Biochemist: The target is a helix-hairpin-helix domain-containing protein from Thiomicrorhabdus: MNKSYDTLQSVPGIGPKISQKLHRLGIHHPQDLCGQDPQNLYDSYQKLVGHPVDRCLLYVFRCAVYYCETAEPEAERLKWWFWKDQRETESNPN

The starting nanobody, numbered sequentially along its chain, is: EVQLVESGGGLVQAGGSLRLSCVASGISLAGNLLAWYRQPPGNERDWVATISRYGTSYADSVKGRFTVSRDNAKNTLYLQMNSLEPEDTATYYCWDLRHSIWGQGTLVTVSS

The two are predicted to dock like this:
């Protein structure tokens, strides 16, 4: 059996670079994402690196937490850009 | 003030055991993702173990020898270290992800 696979990379939007960022936060398996606040993950990462980080990381964390907490996730919600802040923007026809 | 304080470090012979404690004040550890890290002399801080409400994880180098646990009533994170080796010599730190804080560290020295 060959088991040298980083299981975080099975989560949508998590490649090698983002997996390493999660490792620095103490997160090493998809289940470690369950119950996490994506805003806190993002804020904690910025604290660790000592500078602001592109908000796309926050959107990836929102997507990842949703995926790991949802038994039957919706395919359209597995795209990290679905989780941009514009969900509060007016969307009515006027 | 919020702080984490590690204790239980010391000098131990190879093959021995130690239990480290990390006591929190000013915050609750219940439900938080908590981790142990260690920094060997002259080296980088390395991940050792994580406990979250959903399970535990261990670095390959300590799996089977170390056990992380928490006692919510005592607001304390533990690391039970068995079968210690000289390579385990390091300063051990606890980490609370929710509040993004480290403890001050406790030194473990394993002699052959």
């Amino acid at each position: 059996m060959n088991k040298s696979y980083d299981t975080l990379q099975s989560v949508p939007g998590i490649g090698p670079k983002i997996s390493q960022k999660l490792h620095r936060l103490g997160i090493h398996h998809p289940q470690d994402l369950c119950g996490q606040d994506p805003q806190n993950l993002y804020d904690s990462y910025q604290k660790l690196v000592g500078h602001p980080v592109d908000r796309c990381l926050l959107y990836v964390f929102r997507c990842a937490v949703y995926y790991c907490e949802t038994a039957e996730p919706e395919a359209e919600r597995l795209k990290w850009w679905f989780w941009k802040d514009q969900r509060e923007t007016e969307s009515n026809p006027n | 003030e919020v702080q984490l304080v590690e204790s239980g470090g010391g000098l131990v012979q190879a093959g021995g055991s130690l239990r480290l404690s990390c006591v929190a004040s000013g915050i609750s550890l219940a439900g938080n993702l908590l981790a142990w890290y260690r920094q060997p002399p002259g080296n980088e801080r390395d991940w050792v173990a994580t406990i979250s409400r959903y399970g535990t994880s261990y670095a390959d180098s300590v799996k089977g020898r170390f056990t992380v646990s928490r006692d919510n009533a005592k607001n304390t994170l533990y690391l039970q270290m068995n079968s210690l080796e000289p390579e385990d010599t390091a300063t051990y730190y606890c980490w609370d992800l929710r509040h993004s804080i480290w403890g001050q560290g406790t030194l473990v020295t394993v002699s052959s």

Structural biologist: All structures and binding outcomes here are computed, with no experiment behind them.

Biochemist: What is your verdict on the binder mutant carrying T50Q and R98T?

Structural biologist: Very unfavourable; predicted binding drops sharply. In the baseline, our best design so far, T50 in CDR2 hydrogen-bonds to the backbone of target G26, while R98 in CDR3 only grazes target N40. The mutant has no reliable docking arrangement, and either substitution could be responsible.

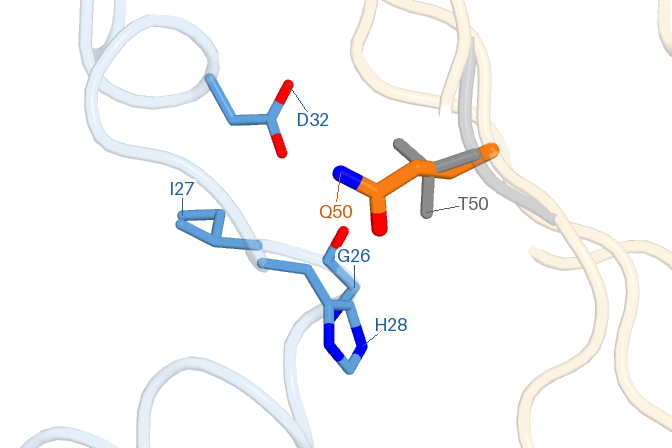
T50Q near target G26, I27, H28 and D32, with the old side chain gray, the new one orange and target residues blue. Dashes in these pictures mark polar contacts in a single prediction; a bond that most other predictions lack is treated as absent in the text.

Biochemist: How would you characterise S57L?

Structural biologist: Predicted binding suffers badly. S57 in CDR2 hydrogen-bonds to target H29. Leucine's side chain cannot, and putting hydrocarbon beside this polar patch may explain why the complex becomes uncertain.

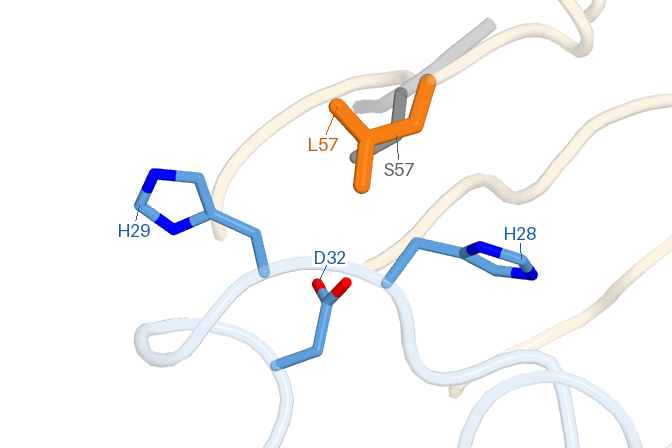
S57L beside target H28, H29 and D32.

Biochemist: How does L33D with Y54P compare with the baseline?

Structural biologist: It probably underperforms by far. L33 in CDR1 rests against target G26, I27 and D32, and Y54 in CDR2 against target Q31 and C34. Aspartate could repel D32, and proline removes the aromatic ring while constraining the loop. No dependable pose remains, and the effects cannot be separated.

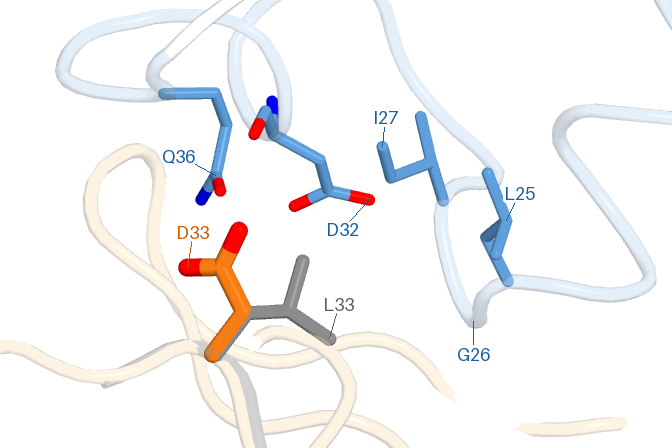
L33D near target G26, I27 and D32.

Biochemist: True or false: L33A binds less tightly than the baseline.

Structural biologist: True, much less tightly in the prediction. Trimming this side chain is enough to leave the docking unresolved, which suggests that leucine's bulk is needed against the target's G26–I27 loop.

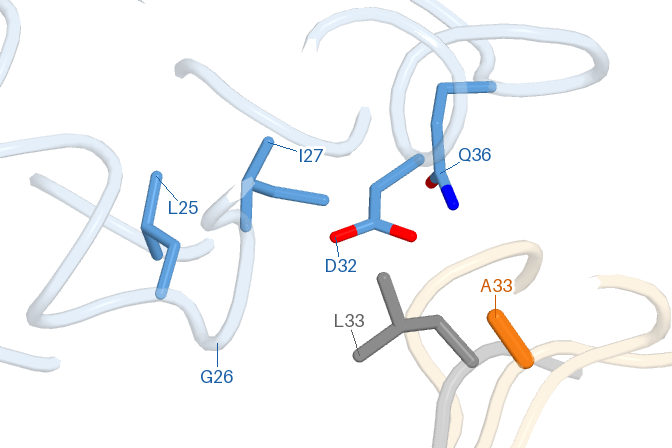
L33A near target G26, I27 and D32.

Biochemist: Does S100E lose affinity?

Structural biologist: Yes, a large loss is predicted. S100 in CDR3 hydrogen-bonds to S44 and touches K47 on a target helix. Glutamate might seem a good partner for that lysine, but no convincing complex forms, perhaps because the longer side chain does not fit.

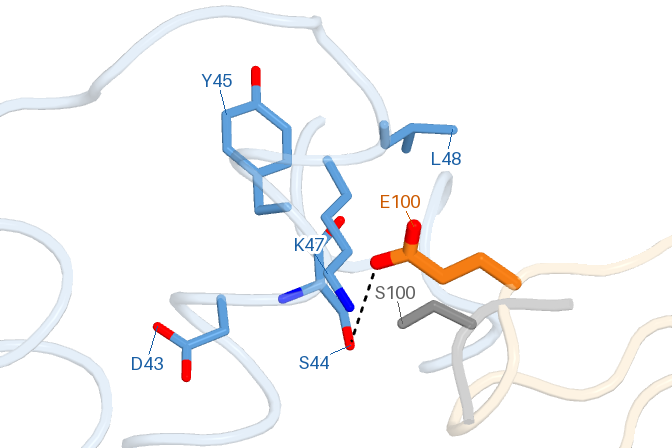
S100E beside target D43, S44 and K47.

Biochemist: Tell me whether W95Y affects binding.

Structural biologist: It seems to: predicted binding weakens greatly. W95 in CDR3 lies against target L25 and hydrogen-bonds to its backbone. Tyrosine is also aromatic but places its hydrogen-bond donor differently, and the mutant finds no trustworthy pose. The exact cause is unclear.

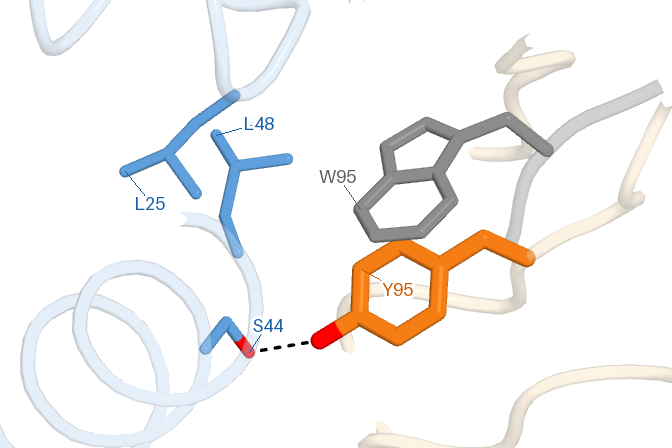
W95Y near target L25, S44 and L48.

Biochemist: What verdict would you give S28T with N32K?

Structural biologist: Unfavourable; predicted binding goes down. Neither CDR1 position makes lasting contact with the target before or after, so the contacts don't explain it.

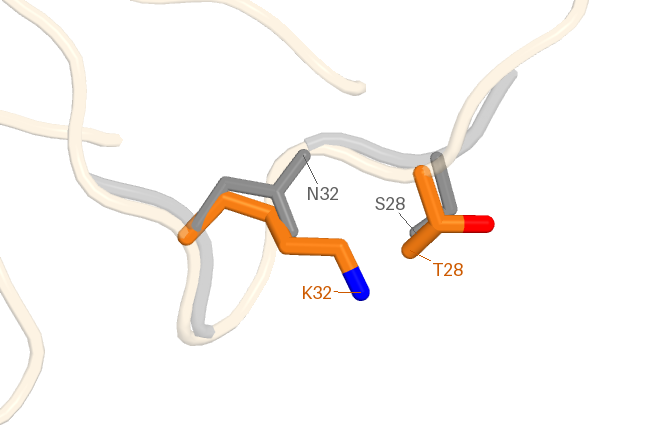
S28T and N32K, with no target residue near enough to draw.

Biochemist: Characterise the effect of T50I.

Structural biologist: Modelled binding suffers severely, and the placement becomes uncertain. Isoleucine keeps threonine's branching but is larger and lacks the hydroxyl, so the hydrogen bond to the backbone of target G26 probably matters, as may the snug fit.

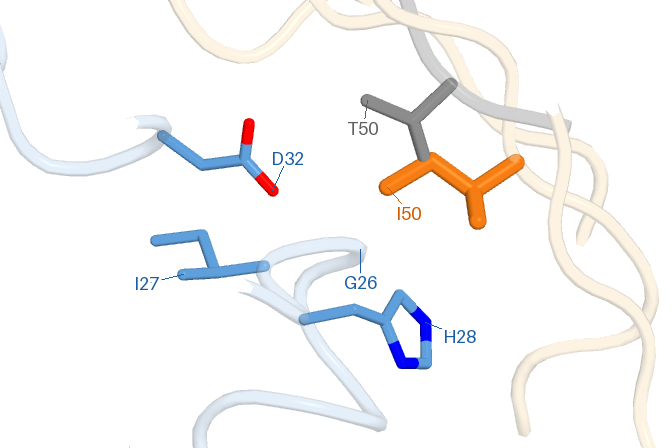
T50I beside target G26, I27 and H28.

Biochemist: How does L97F measure up?

Structural biologist: It probably falls far short of the baseline. L97 in CDR3 nestles against target L25, I27 and L41. Phenylalanine is hydrophobic too, yet gives no credible docking, suggesting that this patch is selective about shape.

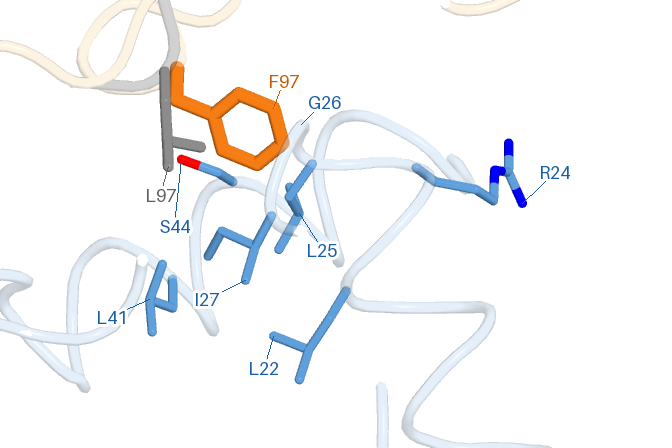
L97F among target L25, I27 and L41.

Biochemist: True or false: S100K weakens binding.

Structural biologist: True, and the predicted drop is large, with no settled pose. Lysine replaces the serine bonded to target S44 and could repel target K47. Since glutamate also fares badly, though, size or the missing hydroxyl is a likelier explanation than charge.

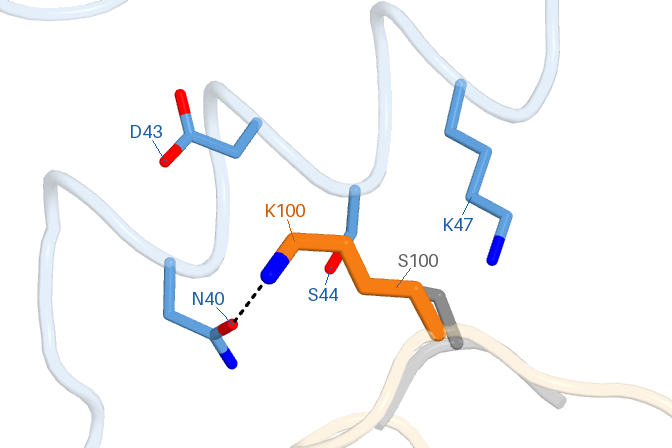
S100K near target N40, D43, S44 and K47.

Biochemist: Does H99F cost affinity?

Structural biologist: Yes, it is expected to. H99 in CDR3 just brushes target K47, and phenylalanine makes no persistent contact. Elsewhere, binder Y54 gains a hydrogen bond to target Q31 and contact with D32, and binder S100 bonds to target N40. Those gains leave the decline unexplained.

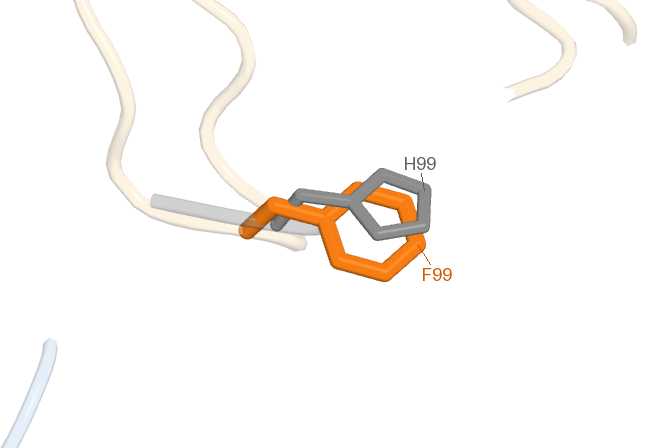
H99F, with no target residue within drawing range.

Biochemist: Does S57R with R98T affect binding?

Structural biologist: It seems to: predicted binding improves, and this mutant becomes the baseline. Where serine hydrogen-bonded to target H29, R57 leans on that histidine and forms a salt bridge with target D32. T98 turns a glancing contact into a hydrogen bond to target Q36 and a backbone hydrogen bond to target N40.

The surroundings shift too. Binder L33 trades target G26 for Q36, and binder W95 and W102 reach target K47, while binder Y37 loses its bond to the target R24 backbone and binder L97 leaves target I27. Both substitutions look useful, but neither can be credited alone.

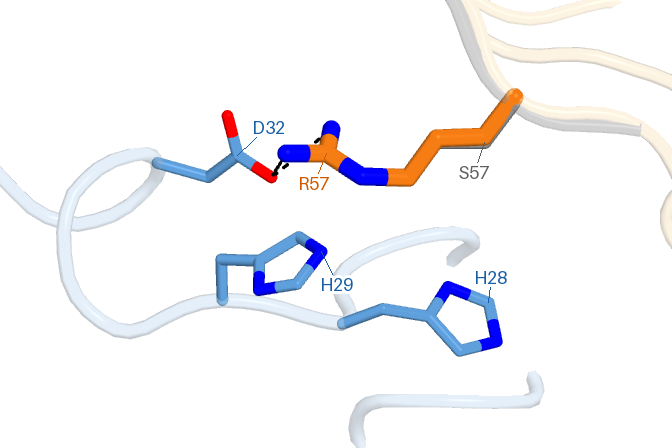
S57R beside target H28, H29 and D32.

Biochemist: What is the verdict on R57K?

Structural biologist: Strongly unfavourable; predicted binding falls and the pose becomes doubtful. Lysine keeps the charge, so arginine's reach and flat guanidinium group may be what let it lie on target H29 while pairing with D32.

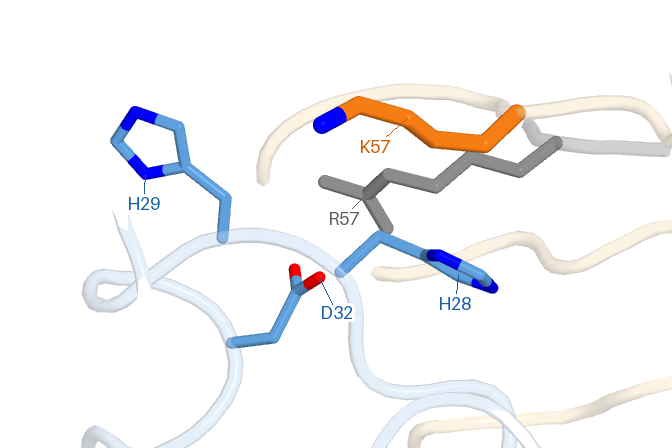
R57K near target H28, H29 and D32.

Biochemist: How would you describe T50N with L97M?

Structural biologist: Predicted binding suffers heavily, with no well-defined complex. The substitutions alter the binder's hydrogen bond to target G26 and its packing against target L25. Both positions have already proved sensitive, so either could be to blame.

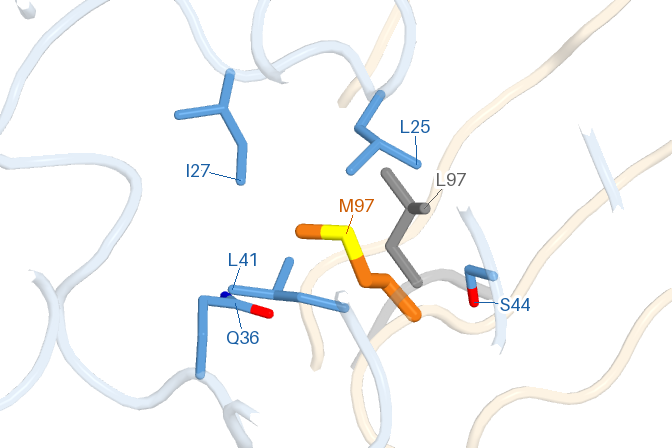
L97M near target L25, I27 and L41.

Biochemist: Evaluate S52E against the baseline.

Structural biologist: It probably does far worse. S52 in CDR2 hydrogen-bonds to target D32. Glutamate puts a longer, negative side chain beside that aspartate, and repulsion or crowding could explain the lack of a reliable pose.

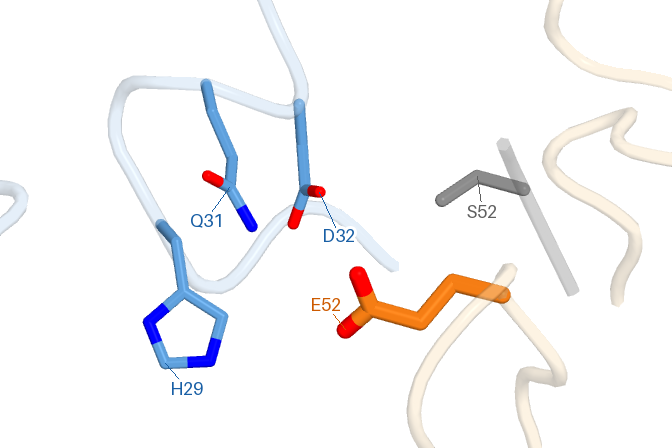
S52E beside target H29, Q31 and D32.

Biochemist: True or false: H99N binds less tightly.

Structural biologist: False; it is predicted to bind more tightly and joins the baseline. Histidine here now only skims target N40, and asparagine does the same, so contacts don't account for the gain. Given the phenylalanine result, a small polar residue may simply suit the CDR3 loop.

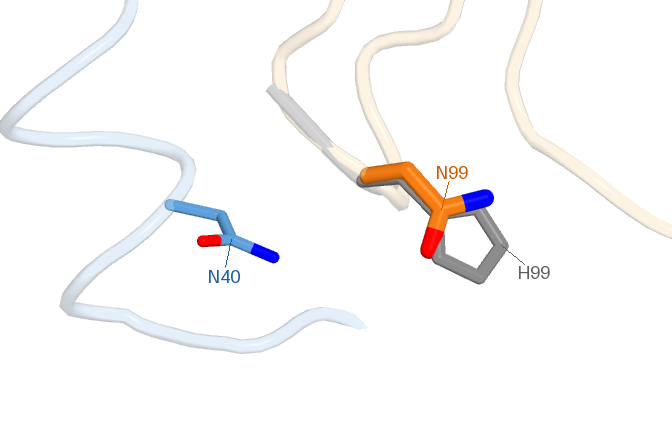
H99N near target N40.

Biochemist: With N99 in place, does R57K lose affinity?

Structural biologist: Yes, the computed loss is again large. In this baseline R57 lies against target H28 and keeps its salt bridge to D32. Lysine again leaves the docking uncertain, reinforcing the idea that charge alone is insufficient.

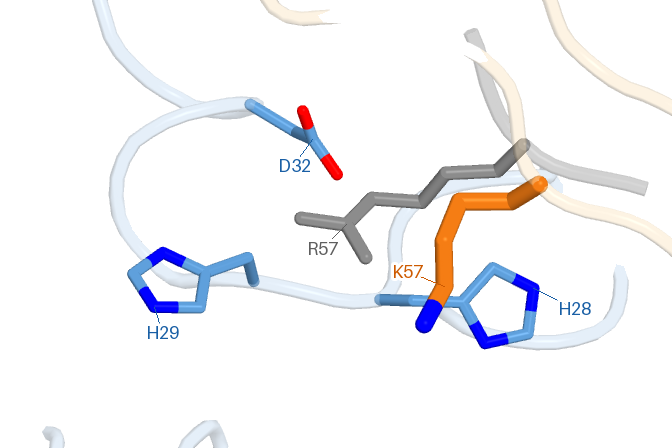
R57K beside target H28, H29 and D32.

Biochemist: Tell me whether W95A changes binding.

Structural biologist: It appears to: predicted binding improves, and the substitution is kept. By now W95 rests on target S44 and no longer bonds to L25. Alanine makes no lasting contact, but the binder's framework gains some: R45 forms a backbone hydrogen bond to target R24 and meets L48, and W102 hydrogen-bonds to target S44. Removing the ring may let the framework settle closer. Tyrosine retained much of the bulk and was tried in the starting design, so the results need not conflict.

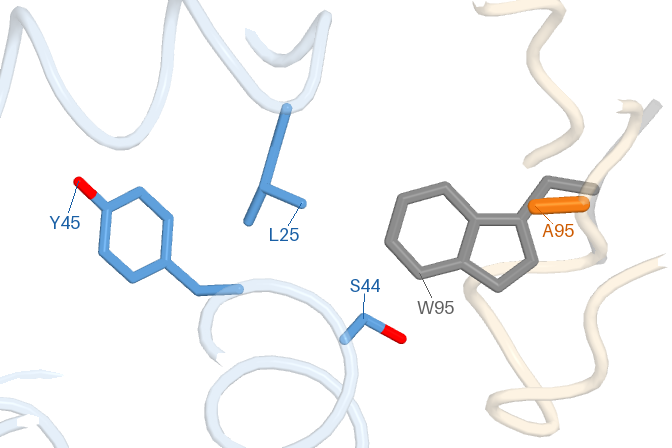
W95A near target L25, S44 and Y45.

Biochemist: Which design is best overall?

Structural biologist: The one carrying S57R, W95A, R98T and H99N, predicted to bind far better than the start, with a confidently modelled interface: EVQLVESGGGLVQAGGSLRLSCVASGISLAGNLLAWYRQPPGNERDWVATISRYGTRYADSVKGRFTVSRDNAKNTLYLQMNSLEPEDTATYYCADLTNSIWGQGTLVTVSS

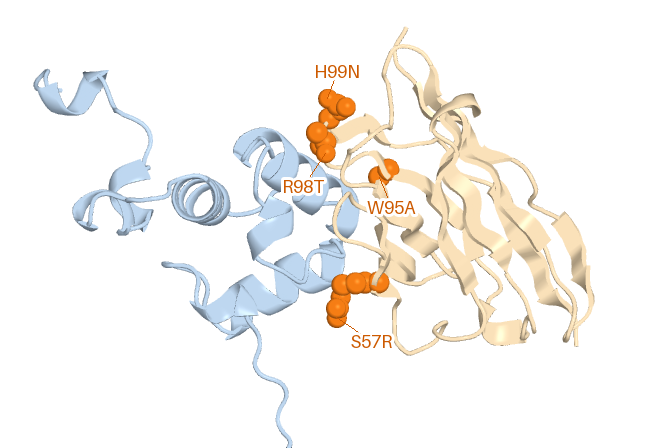
The final complex, with the target pale blue, the binder pale orange and side chains that differ from the start as orange spheres.

Biochemist: What does this target want from a binder?

Structural biologist: The predictions favor hydrophobic cover around target L25 and I27, supplied by binder L33 and L97 with framework Y37 and W47. They also favor small hydroxyl-bearing residues at the binder's hydrogen-bonding sites: T50 for the target G26 backbone, S52 for D32, T98 for Q36 and S100 for S44.

Binder Y54 rests on target Q31, and arginine is preferred at binder position 57, where it lies on target H28, although its salt bridge is not seen in the final model. The framework contributes too, with E44 and R45 engaging target R24, and W102 covering target S44, K47 and L48. In this setting, alanine at binder position 95 and asparagine at 99 are favored despite little direct contact.

The predictions argue against shrinking binder L33, making L97 aromatic, replacing T50 with a hydrophobic residue, or putting long charged side chains at 52 or 100. Even a conservative change, such as lysine for R57, can undo the modelled complex.